Side-chain swaps in a minibinder against a dienelactone hydrolase domain-containing protein

The starting design was a helical minibinder of 73 residues, which lay with its first two helices against a dienelactone hydrolase domain-containing protein from Gammaproteobacteria. All structures were computed, and every effect on binding came from a prediction model's assessment of the interface rather than from measurement.

Target sequence: MKNMDVTYSDGEQKLIGRLFYNDKIMQRQPAILLLPAFEGRSRFLLDYAAKLADQGYVTFAVDMYGDAKVAQTIDECMTLLKPFLADRALVRKRAVLAYQALLQQQSVDADKIGAVGFCFGGMCALELARSGENLKAGITMHGVLAKSQLPTHPFKTKLLILHGYQDPQVPHDQLSAFAKEMSNIDANDWIFTFFGDAKHSFTDPATGSFDPEKEKAMGREYNPVVAARCFQYALDFFGAKIK

Starting design: DDDDDDEDREAIAELAEELLELAQETGDPKLFLKVVQFIARFQADDDDEDVIEELKEELAEIVEEIIEKLKKR

In silico complex, binder last:
């Protein structure tokens, strides 16, 4: 298996995604965008992308912040995240640009594109789904679900929402509002799964490594059993929807 | 989008970013997340008057909490 950086841009901002692919396979393959949590295109995101690529996908670890920036502290995470939290249009634009960069790769089957997003990356994956692009399947893992006033274009994406019931960052009324959104647009084939003991950031073994006390106060806690289940659920869902 | 919607969106985004910056300066990660949640509800606004009144009360509480935390620094 090979990997390489793929450079694209948003105006003057250089964006550097990481593509994982098997150069021994001559036919176009299904592909998955991986949208990052608040630290950016981290080792966690790269490792997750590599694991999915080993399962027969072209995978693309997305750079939302630019220059492949990865935060080294909680404060830096907050600083990088602020413009995206403040302006949903920036989130959608960057997610769409990443999707378009993936489509330009020769190994990719344009009709078999999925996305998985973690935390902030869940917001990114859902904005891509709401954009009207031909995204077949989307997964959020402890992701932000709230829509904005941006228009939702014809919605064709099949969704799996993987959520910690104890997650304080995504209140339960946001989950109810998401279900209403899906009903209002007549979304087809969407699934909620709650993990009763999981909190925020339950997929990432690096959780707590910036600042254990601050991260605990933010409701962040790695859960290895739930993380392993989520990986298997993602394989099953993508296998059914884009393979 | 028409021109009025774009100008409003830009102004709201600037105010939201300023609020996030002030919350970050408090050093309180729970307060930062409270602002994040407030912004998410505001951005999802569906013109429900009960929701709008709740957002106004929540904003006032958030601003008071930020001011108090910044005074102690």
């Amino acid at each position: 298996m090979k990997n390489m950086d793929v450079t694209y841009s948003d105006g003057e901002q250089k964006l550097i995604g990481r593509l994982f692919y098997n150069d021994k396979i001559m036919q176009r393959q299904p592909a998955i965008l991986l949208l990052p949590a608040f630290e950016g295109r981290s080792r966690f995101l790269l490792d997750y992308a590599a694991k999915l690529a080993d399962q027969g996908y072209v995978t693309f670890a997305v750079d939302m912040y630019g220059d492949a920036k990865v935060a080294q502290t909680i404060d830096e995470c907050m600083t990088l995240l602020k413009p995206f939290l403040a302006d949903r249009a920036l989130v959608r634009k960057r997610a769409v640009l990443a999707y378009q960069a993936l489509l330009q790769q020769q190994s990719v089957d344009a009709d078999k594109i999925g996305a998985v997003g973690f935390c902030f990356g869940g917001m990114c994956a859902l904005e891509l789904a709401r954009s009207g692009e031909n995204l077949k399947a989307g997964i959020t893992m402890h992701g932000v679900l709230a829509k904005s006033q941006l228009p939702t274009h014809p919605f064709k994406t099949k969704l799996l929402i993987l959520h910690g019931y104890q997650d304080p960052q995504v209140p339960h009324d946001q989950l109810s509002a998401f279900a209403k959104e899906m009903s209002n647009i007549d979304a087809n084939d969407w699934i909620f799964t709650f993990f009763g003991d999981a909190k925020h950031s339950f997929t990432d073994p690096a959780t707590g490594s910036f600042d254990p006390e601050k991260e605990k106060a933010m409701g962040r806690e790695y859960n290895p059993v739930v993380a392993a289940r989520c990986f298997q659920y993602a394989l099953d869902f993508f296998g059914a929807k884009i393979k | 989008d028409d021109d009025d919607d774009d100008e409003d969106r830009e102004a709201i985004a600037e105010l939201a970013e300023e609020l996030l910056e002030l919350a970050q300066e408090t050093g309180d990660p729970k307060l930062f997340l409270k602002v994040v949640q407030f912004i998410a509800r505001f951005q999802a606004d569906d013109d429900d008057e009960d929701v709008i009144e709740e957002l106004k009360e929540e904003l006032a509480e958030i601003v008071e909490e930020i001011i108090e935390k910044l005074k102690k620094r």

The binder's first helix ran along the target from D75 to D87. Binder L20 rested on target K82 and L85, while binder Q24 lay against M78 and hydrogen bonded to T79, K82 and the backbone of D75. On the second helix, binder P29, K30 and L33 covered the target's K214, A217 and M218, with F32 against target M78 and K82 and V36 against target L85. Farther along, binder Q37 hydrogen bonded to the backbone of target P168 and Q169, and binder Q43 to that of target L85, A86 and Q149. Each trial made two swaps in the incumbent, the best design up to that point, and was compared with it.

Trial 1 changed V to W at position 36 and A to Q at position 44, leaving the design less likely to bind, by the model. The valine, on the second helix, had touched only target L85, whereas the tryptophan also reached L81, M123 and V144. Position 44 grazed the target loop around K147 with either side chain. The added contacts did not explain the decline, although a large ring may have been hard to accommodate.

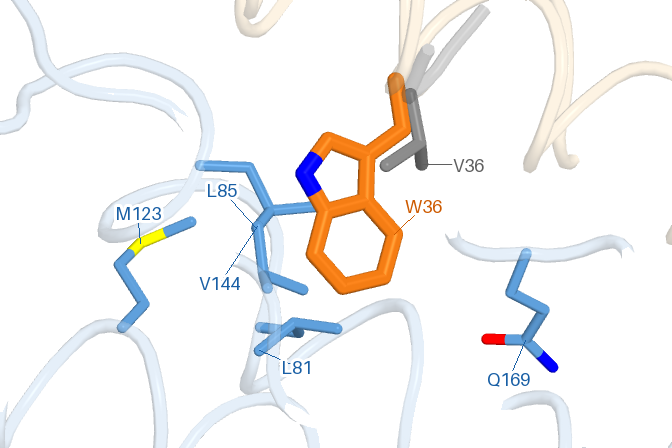
V to W at binder position 36 near target L81, L85, M123 and V144, with the old side chain gray, the new one orange and target residues blue. The close-ups each come from a single predicted structure, whose polar contacts are dashed; a bond that most other predictions lack is treated as absent in the text.

In trial 2, L to K at position 20 and I to L at position 39 made binding far less likely, by the model, and no reliable pose emerged. Binder L20 had lain against target K82 and L85, which I39 only brushed. Putting a positive charge beside a target lysine and leucine was the more plausible cause, though the swaps were not tested separately.

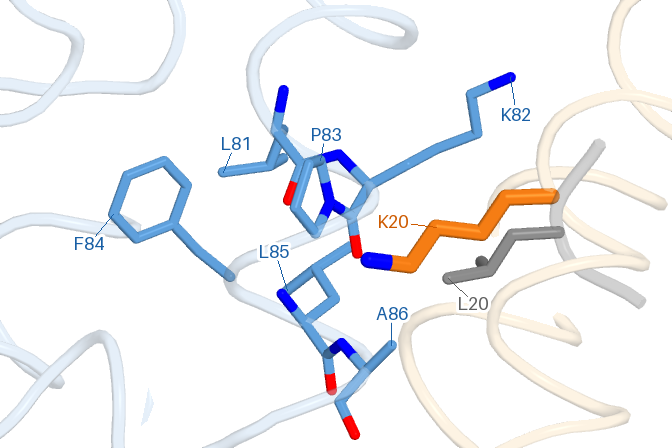
L to K at binder position 20, overlaid on the earlier pose, with target residues L81 to A86.

Trial 3 paired Q to E at position 24 with Q to R at position 37, and the model judged binding much less likely. The glutamate kept the hydrogen bond to target T79 and formed a salt bridge with K82, but lost the D75 backbone bond and the M78 contact. The arginine rested on target Q169 and P171 without the former backbone bonds. A glutamine amide can donate hydrogen bonds to backbone carbonyls and a carboxylate cannot, which may explain part of the loss.

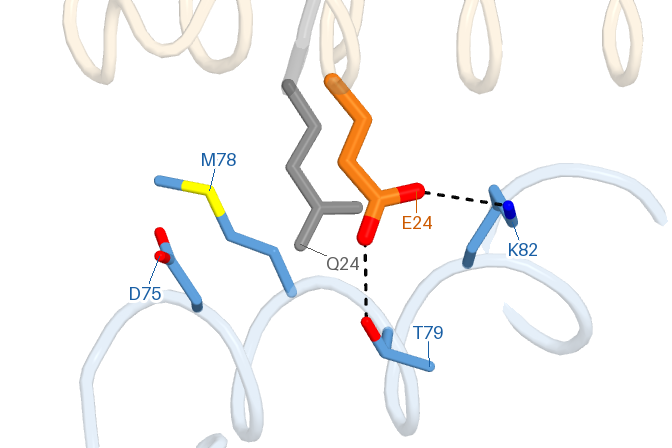
Q to E at binder position 24, with target D75, M78, T79 and K82.

With K to E at position 30 and F to I at position 32, the design in trial 4 was far less likely to bind, by the model. The binder settled in a different pose. Position 30 moved from target A217 to L85, and position 32 from target M78 and K82 to Q169 and P171. Either the charge reversal or the loss of the aromatic ring could have unsettled the original arrangement.

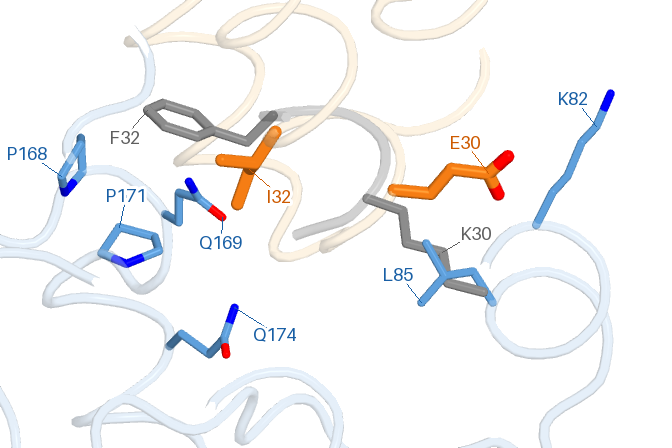
F to I at binder position 32 and K to E at position 30, with the old binder overlaid on the new pose near target K82, L85, Q169 and P171.

Trial 5 introduced E to V at position 17 and Q to N at position 37, and the predicted likelihood of binding stayed about the same. Binder E17 had touched target P83, while the valine merely grazed A86. The shorter amide at 37 kept contact with target P171 but gave up both backbone hydrogen bonds. Binder E21 gained a contact with target K82. The lost bonds appeared dispensable, and the starting design remained the incumbent.

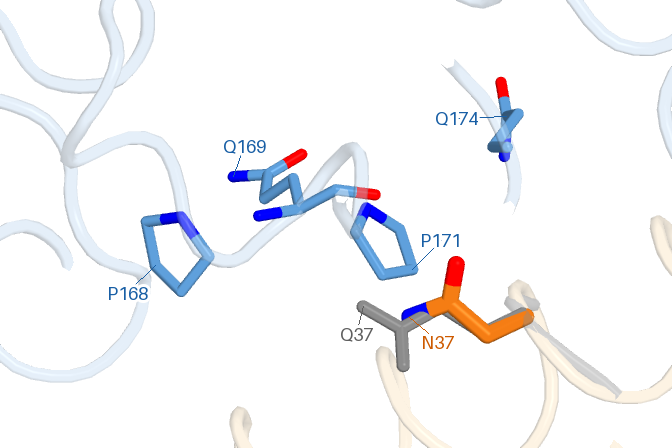
Q to N at binder position 37, with target P168, Q169, P171 and Q174.

Trial 6 combined F to A at position 32 with A to R at position 40. The result was much less likely to bind, by the model, and could not be placed with confidence. Alanine removed the ring that had covered target M78 and K82, while arginine added bulk and charge where a methyl group had just reached target A146, K147 and Q174. A gap at one site or crowding at the other could have been responsible.

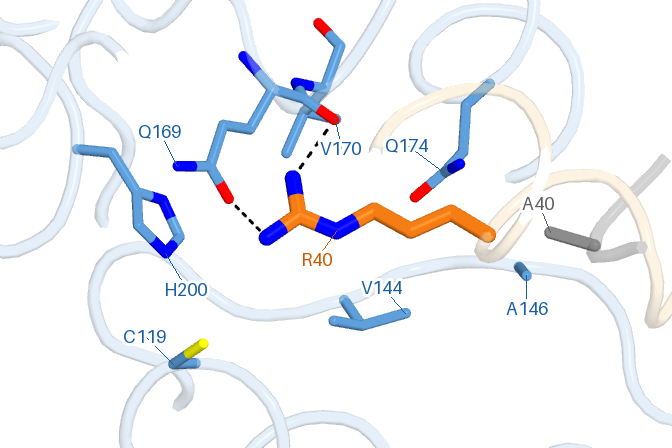
A to R at binder position 40, with target residues including V144, A146, Q169 and Q174.

In trial 7, A to E at position 11 and E to P at position 49 left the design about as likely to bind, by the model. These positions, on the first and third helices, had no lasting contact with the target before or after, which fitted the outcome. The incumbent was retained.

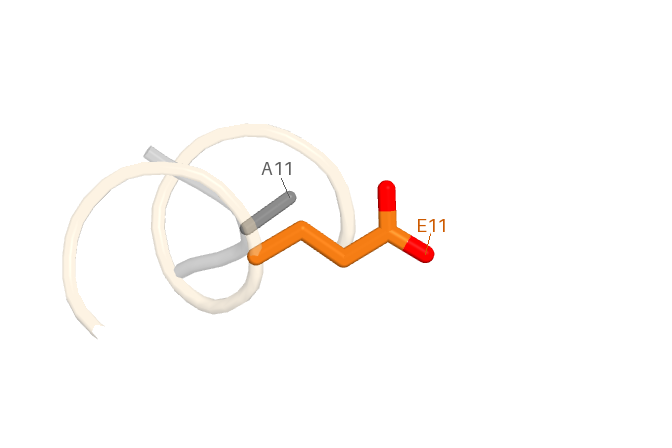
A to E at binder position 11, with no target residue near enough to be drawn.

Trial 8 made Q to E at position 24 together with Q to I at position 37, and the modelled likelihood of binding fell sharply. The glutamate again traded target M78 and the D75 backbone for a salt bridge with K82. The isoleucine lay on target Q169 and P171 without hydrogen bonding. Since asparagine at 37 had shed the same bonds at little apparent cost, suspicion fell on the glutamate shared with trial 3, whose charge would also sit near the target's acidic D75.

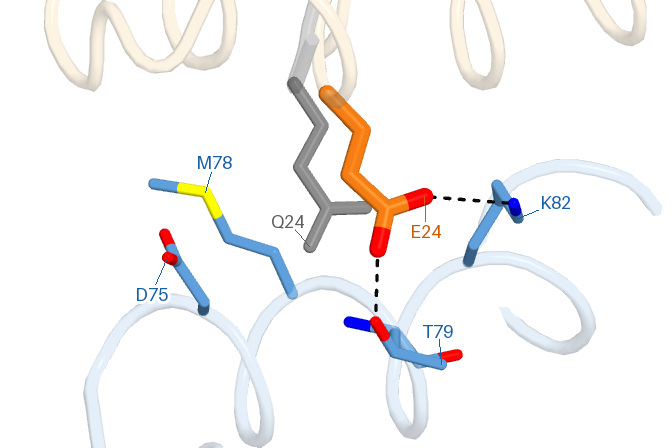
Q to E at binder position 24, beside target D75, M78, T79 and K82.

For trial 9, F to H at position 32 and Q to R at position 43 gave a design far less likely to bind, by the model, which found no dependable pose. Histidine offered a smaller, more polar ring for the site at target M78. Arginine replaced an amide bonded to the backbone of target L85 and A86, and may have brought its charge too near target R88. Their separate effects remained unknown.

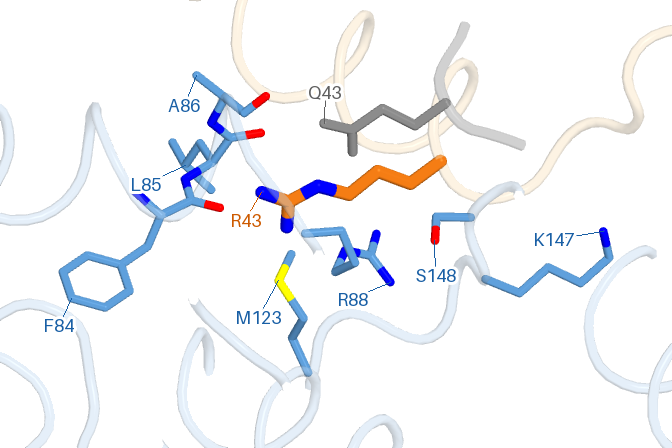
Q to R at binder position 43, overlaid on the earlier pose, with target residues including L85, A86, R88 and S148.

Trial 10 swapped Q to H at position 24 and D to E at position 45, which lowered the predicted likelihood of binding. The histidine hydrogen bonded to target D75 and touched M78, but lost T79 and K82. Binder F32 also lost target K82. Binder A44 and E45, the latter in a loop, gained backbone hydrogen bonds to target Q149, which apparently did not compensate.

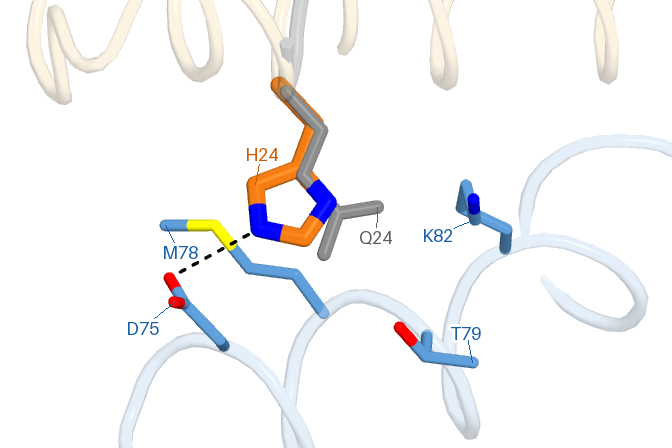
Q to H at binder position 24, with target D75, M78, T79 and K82.

In trial 11, L to I at position 33 and V to R at position 63 made the design more likely to bind, by the model. The isoleucine lay against target Q169 and M218, as the leucine had, and position 63 on the third helix stayed clear of the target. Elsewhere, binder E21 formed a salt bridge with target K82, and binder A44 met target K147. A small shift in seating may have helped, but the contacts did not reveal which swap was responsible. Both were carried forward in the new incumbent.

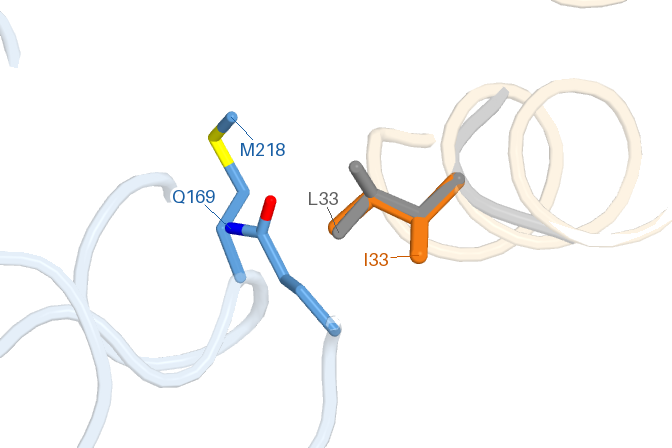
L to I at binder position 33, with target Q169 and M218.

Trial 12 changed E to D at position 21 and F to W at position 32, and the model rated binding more likely. The aspartate, on the first helix, preserved the salt bridge with target K82. The tryptophan kept target M78, left K82, and reached F38, L81 and M218. Binder L20 and Q24 also lost their contacts with target K82. The larger ring probably filled this hydrophobic patch better, although it was not tested alone. This design became the incumbent, with both swaps kept.

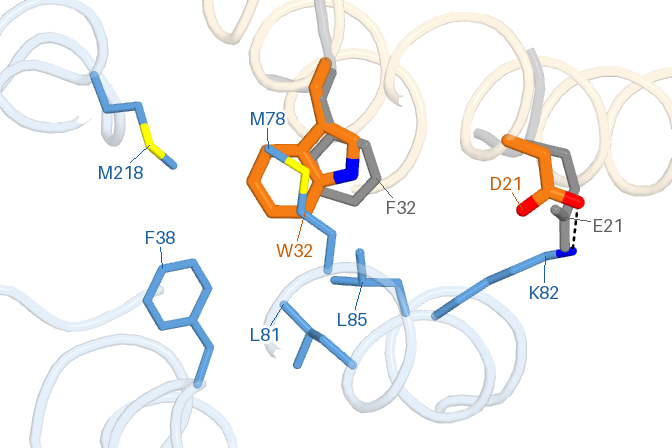
F to W at binder position 32 and E to D at position 21, with target F38, M78, L81, K82, L85 and M218.

Trial 13, with E to A at position 17 and Q to W at position 24, was much less likely to bind, by the model. Position 17 exchanged a contact with target A86 for a backbone hydrogen bond to K82. The new tryptophan spread over target I74, M78, K214 and M218 and bonded to D75, but lost T79. Binder W32 lost target F38, binder K30 lost target A217, and binder Q37 lost its bond to the target Q169 backbone. The extra bulk may have pushed the second helix out of place.

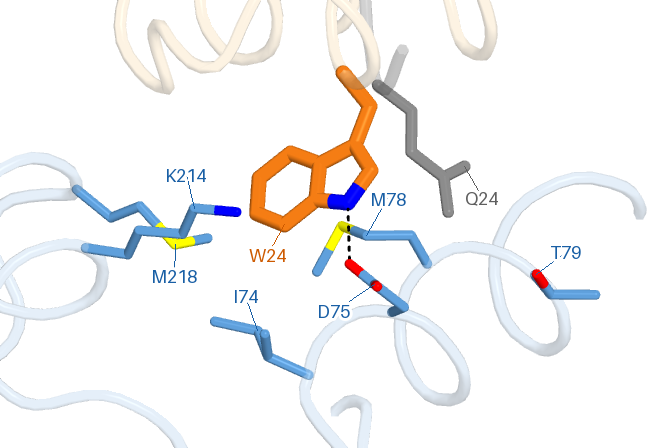
Q to W at binder position 24, with target I74, D75, M78, T79, K214 and M218.

Trial 14 paired Q to W at position 24 with K to A at position 34, and binding was predicted to be less likely. Position 34 made no stable target contact in either form. The tryptophan sat as in trial 13, and binder W32 and K30 again lost target F38 and A217, while binder V36 lost target L85. The repeated pattern implicated the tryptophan at 24, though the contacts did not clearly explain why this decline was smaller.

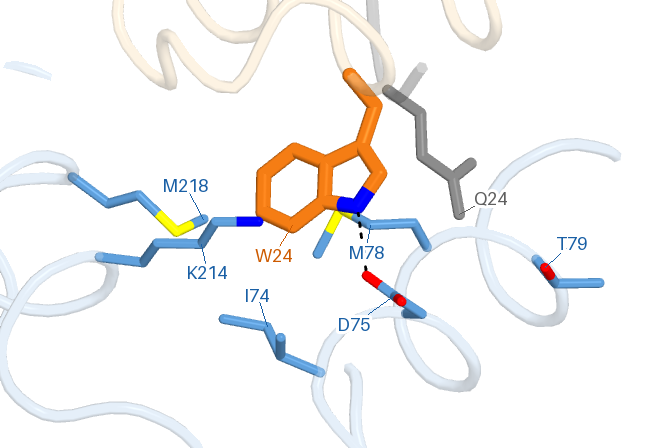
Q to W at binder position 24, among target I74, D75, M78, T79, K214 and M218.

In trial 15, Q to N at position 37 and K to Q at position 72 made no appreciable difference to the modelled likelihood of binding. The asparagine touched target P171 in place of bonding to the P168 and Q169 backbone, and position 72 stayed away from the interface. This supported the reading of trial 5, and the incumbent stood.

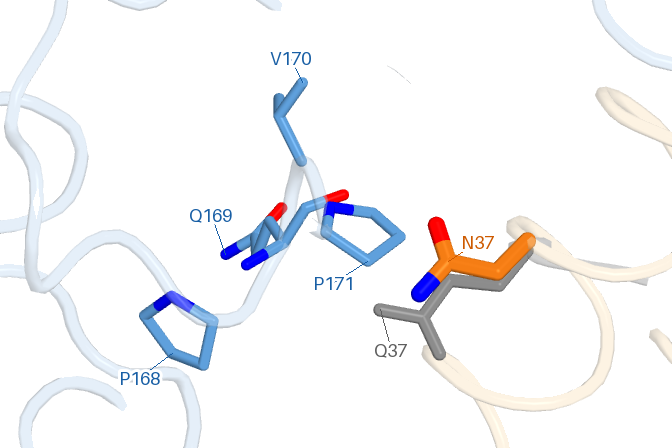
Q to N at binder position 37, with target P168, Q169, V170 and P171.

Trial 16 made P to L at position 29 and Q to E at position 43, yielding a design less likely to bind, by the model. The leucine added target M78 to the proline's contacts with K214 and M218. The glutamate formed a salt bridge with target R88, touched S148 and remained bonded to Q149, but lost the hydrogen bond to the L85 backbone. Binder W32 lost target F38 and binder K30 lost target A217, suggesting that new contacts had again come at the expense of the second helix's fit.

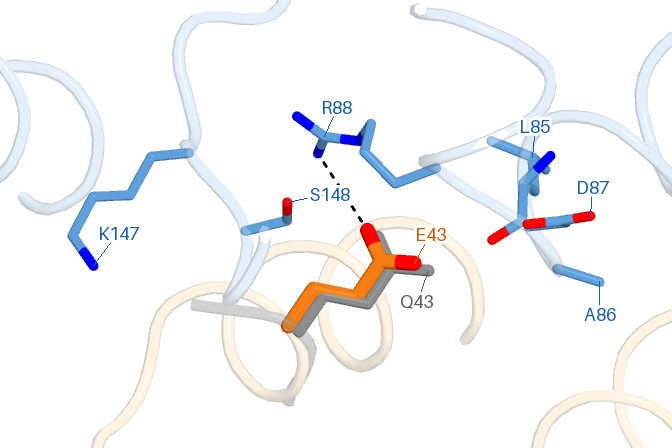
Q to E at binder position 43, with target residues including L85, R88 and S148.

The best design overall came from trial 12. It carried E to D at position 21, F to W at position 32, L to I at position 33 and V to R at position 63. By the model, it was more likely to bind than the starting design, and its interface was predicted with confidence.

Final design: DDDDDDEDREAIAELAEELLDLAQETGDPKLWIKVVQFIARFQADDDDEDVIEELKEELAEIREEIIEKLKKR

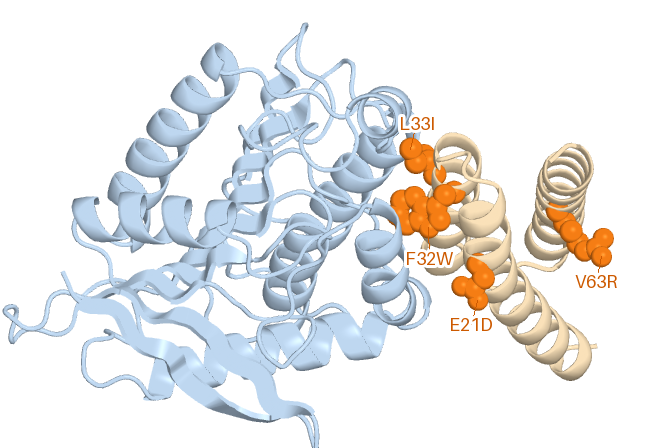
The final complex, with the target pale blue, the binder pale orange and side chains that differ from the start as orange spheres.

Although swaps were only tested in pairs, the predictions favored a hydrophobic center with well-placed polar groups around it. At binder position 32 they favored a large aromatic side chain, best tryptophan, against target F38, M78, L81 and M218. Around it, the favored design had isoleucine at 33 and proline at 29 on target M218, and leucine at 20 and valine at 36 on target L85. The preferred polar groups were glutamine at 24 for target T79 and the D75 backbone, an acid at 21 for target K82, and glutamine at 43 for the target L85 backbone. Position 37 accepted either amide.

The predictions disfavored designs with a smaller or more polar residue at 32, any tested replacement of glutamine at 24 or 43, a positive charge at 20, a negative charge at 30, or added bulk at 29, 36 or 40. An extra salt bridge or a wider spread of contacts was not enough in itself, particularly when existing hydrogen bonds or the seating of W32 against target F38 were lost.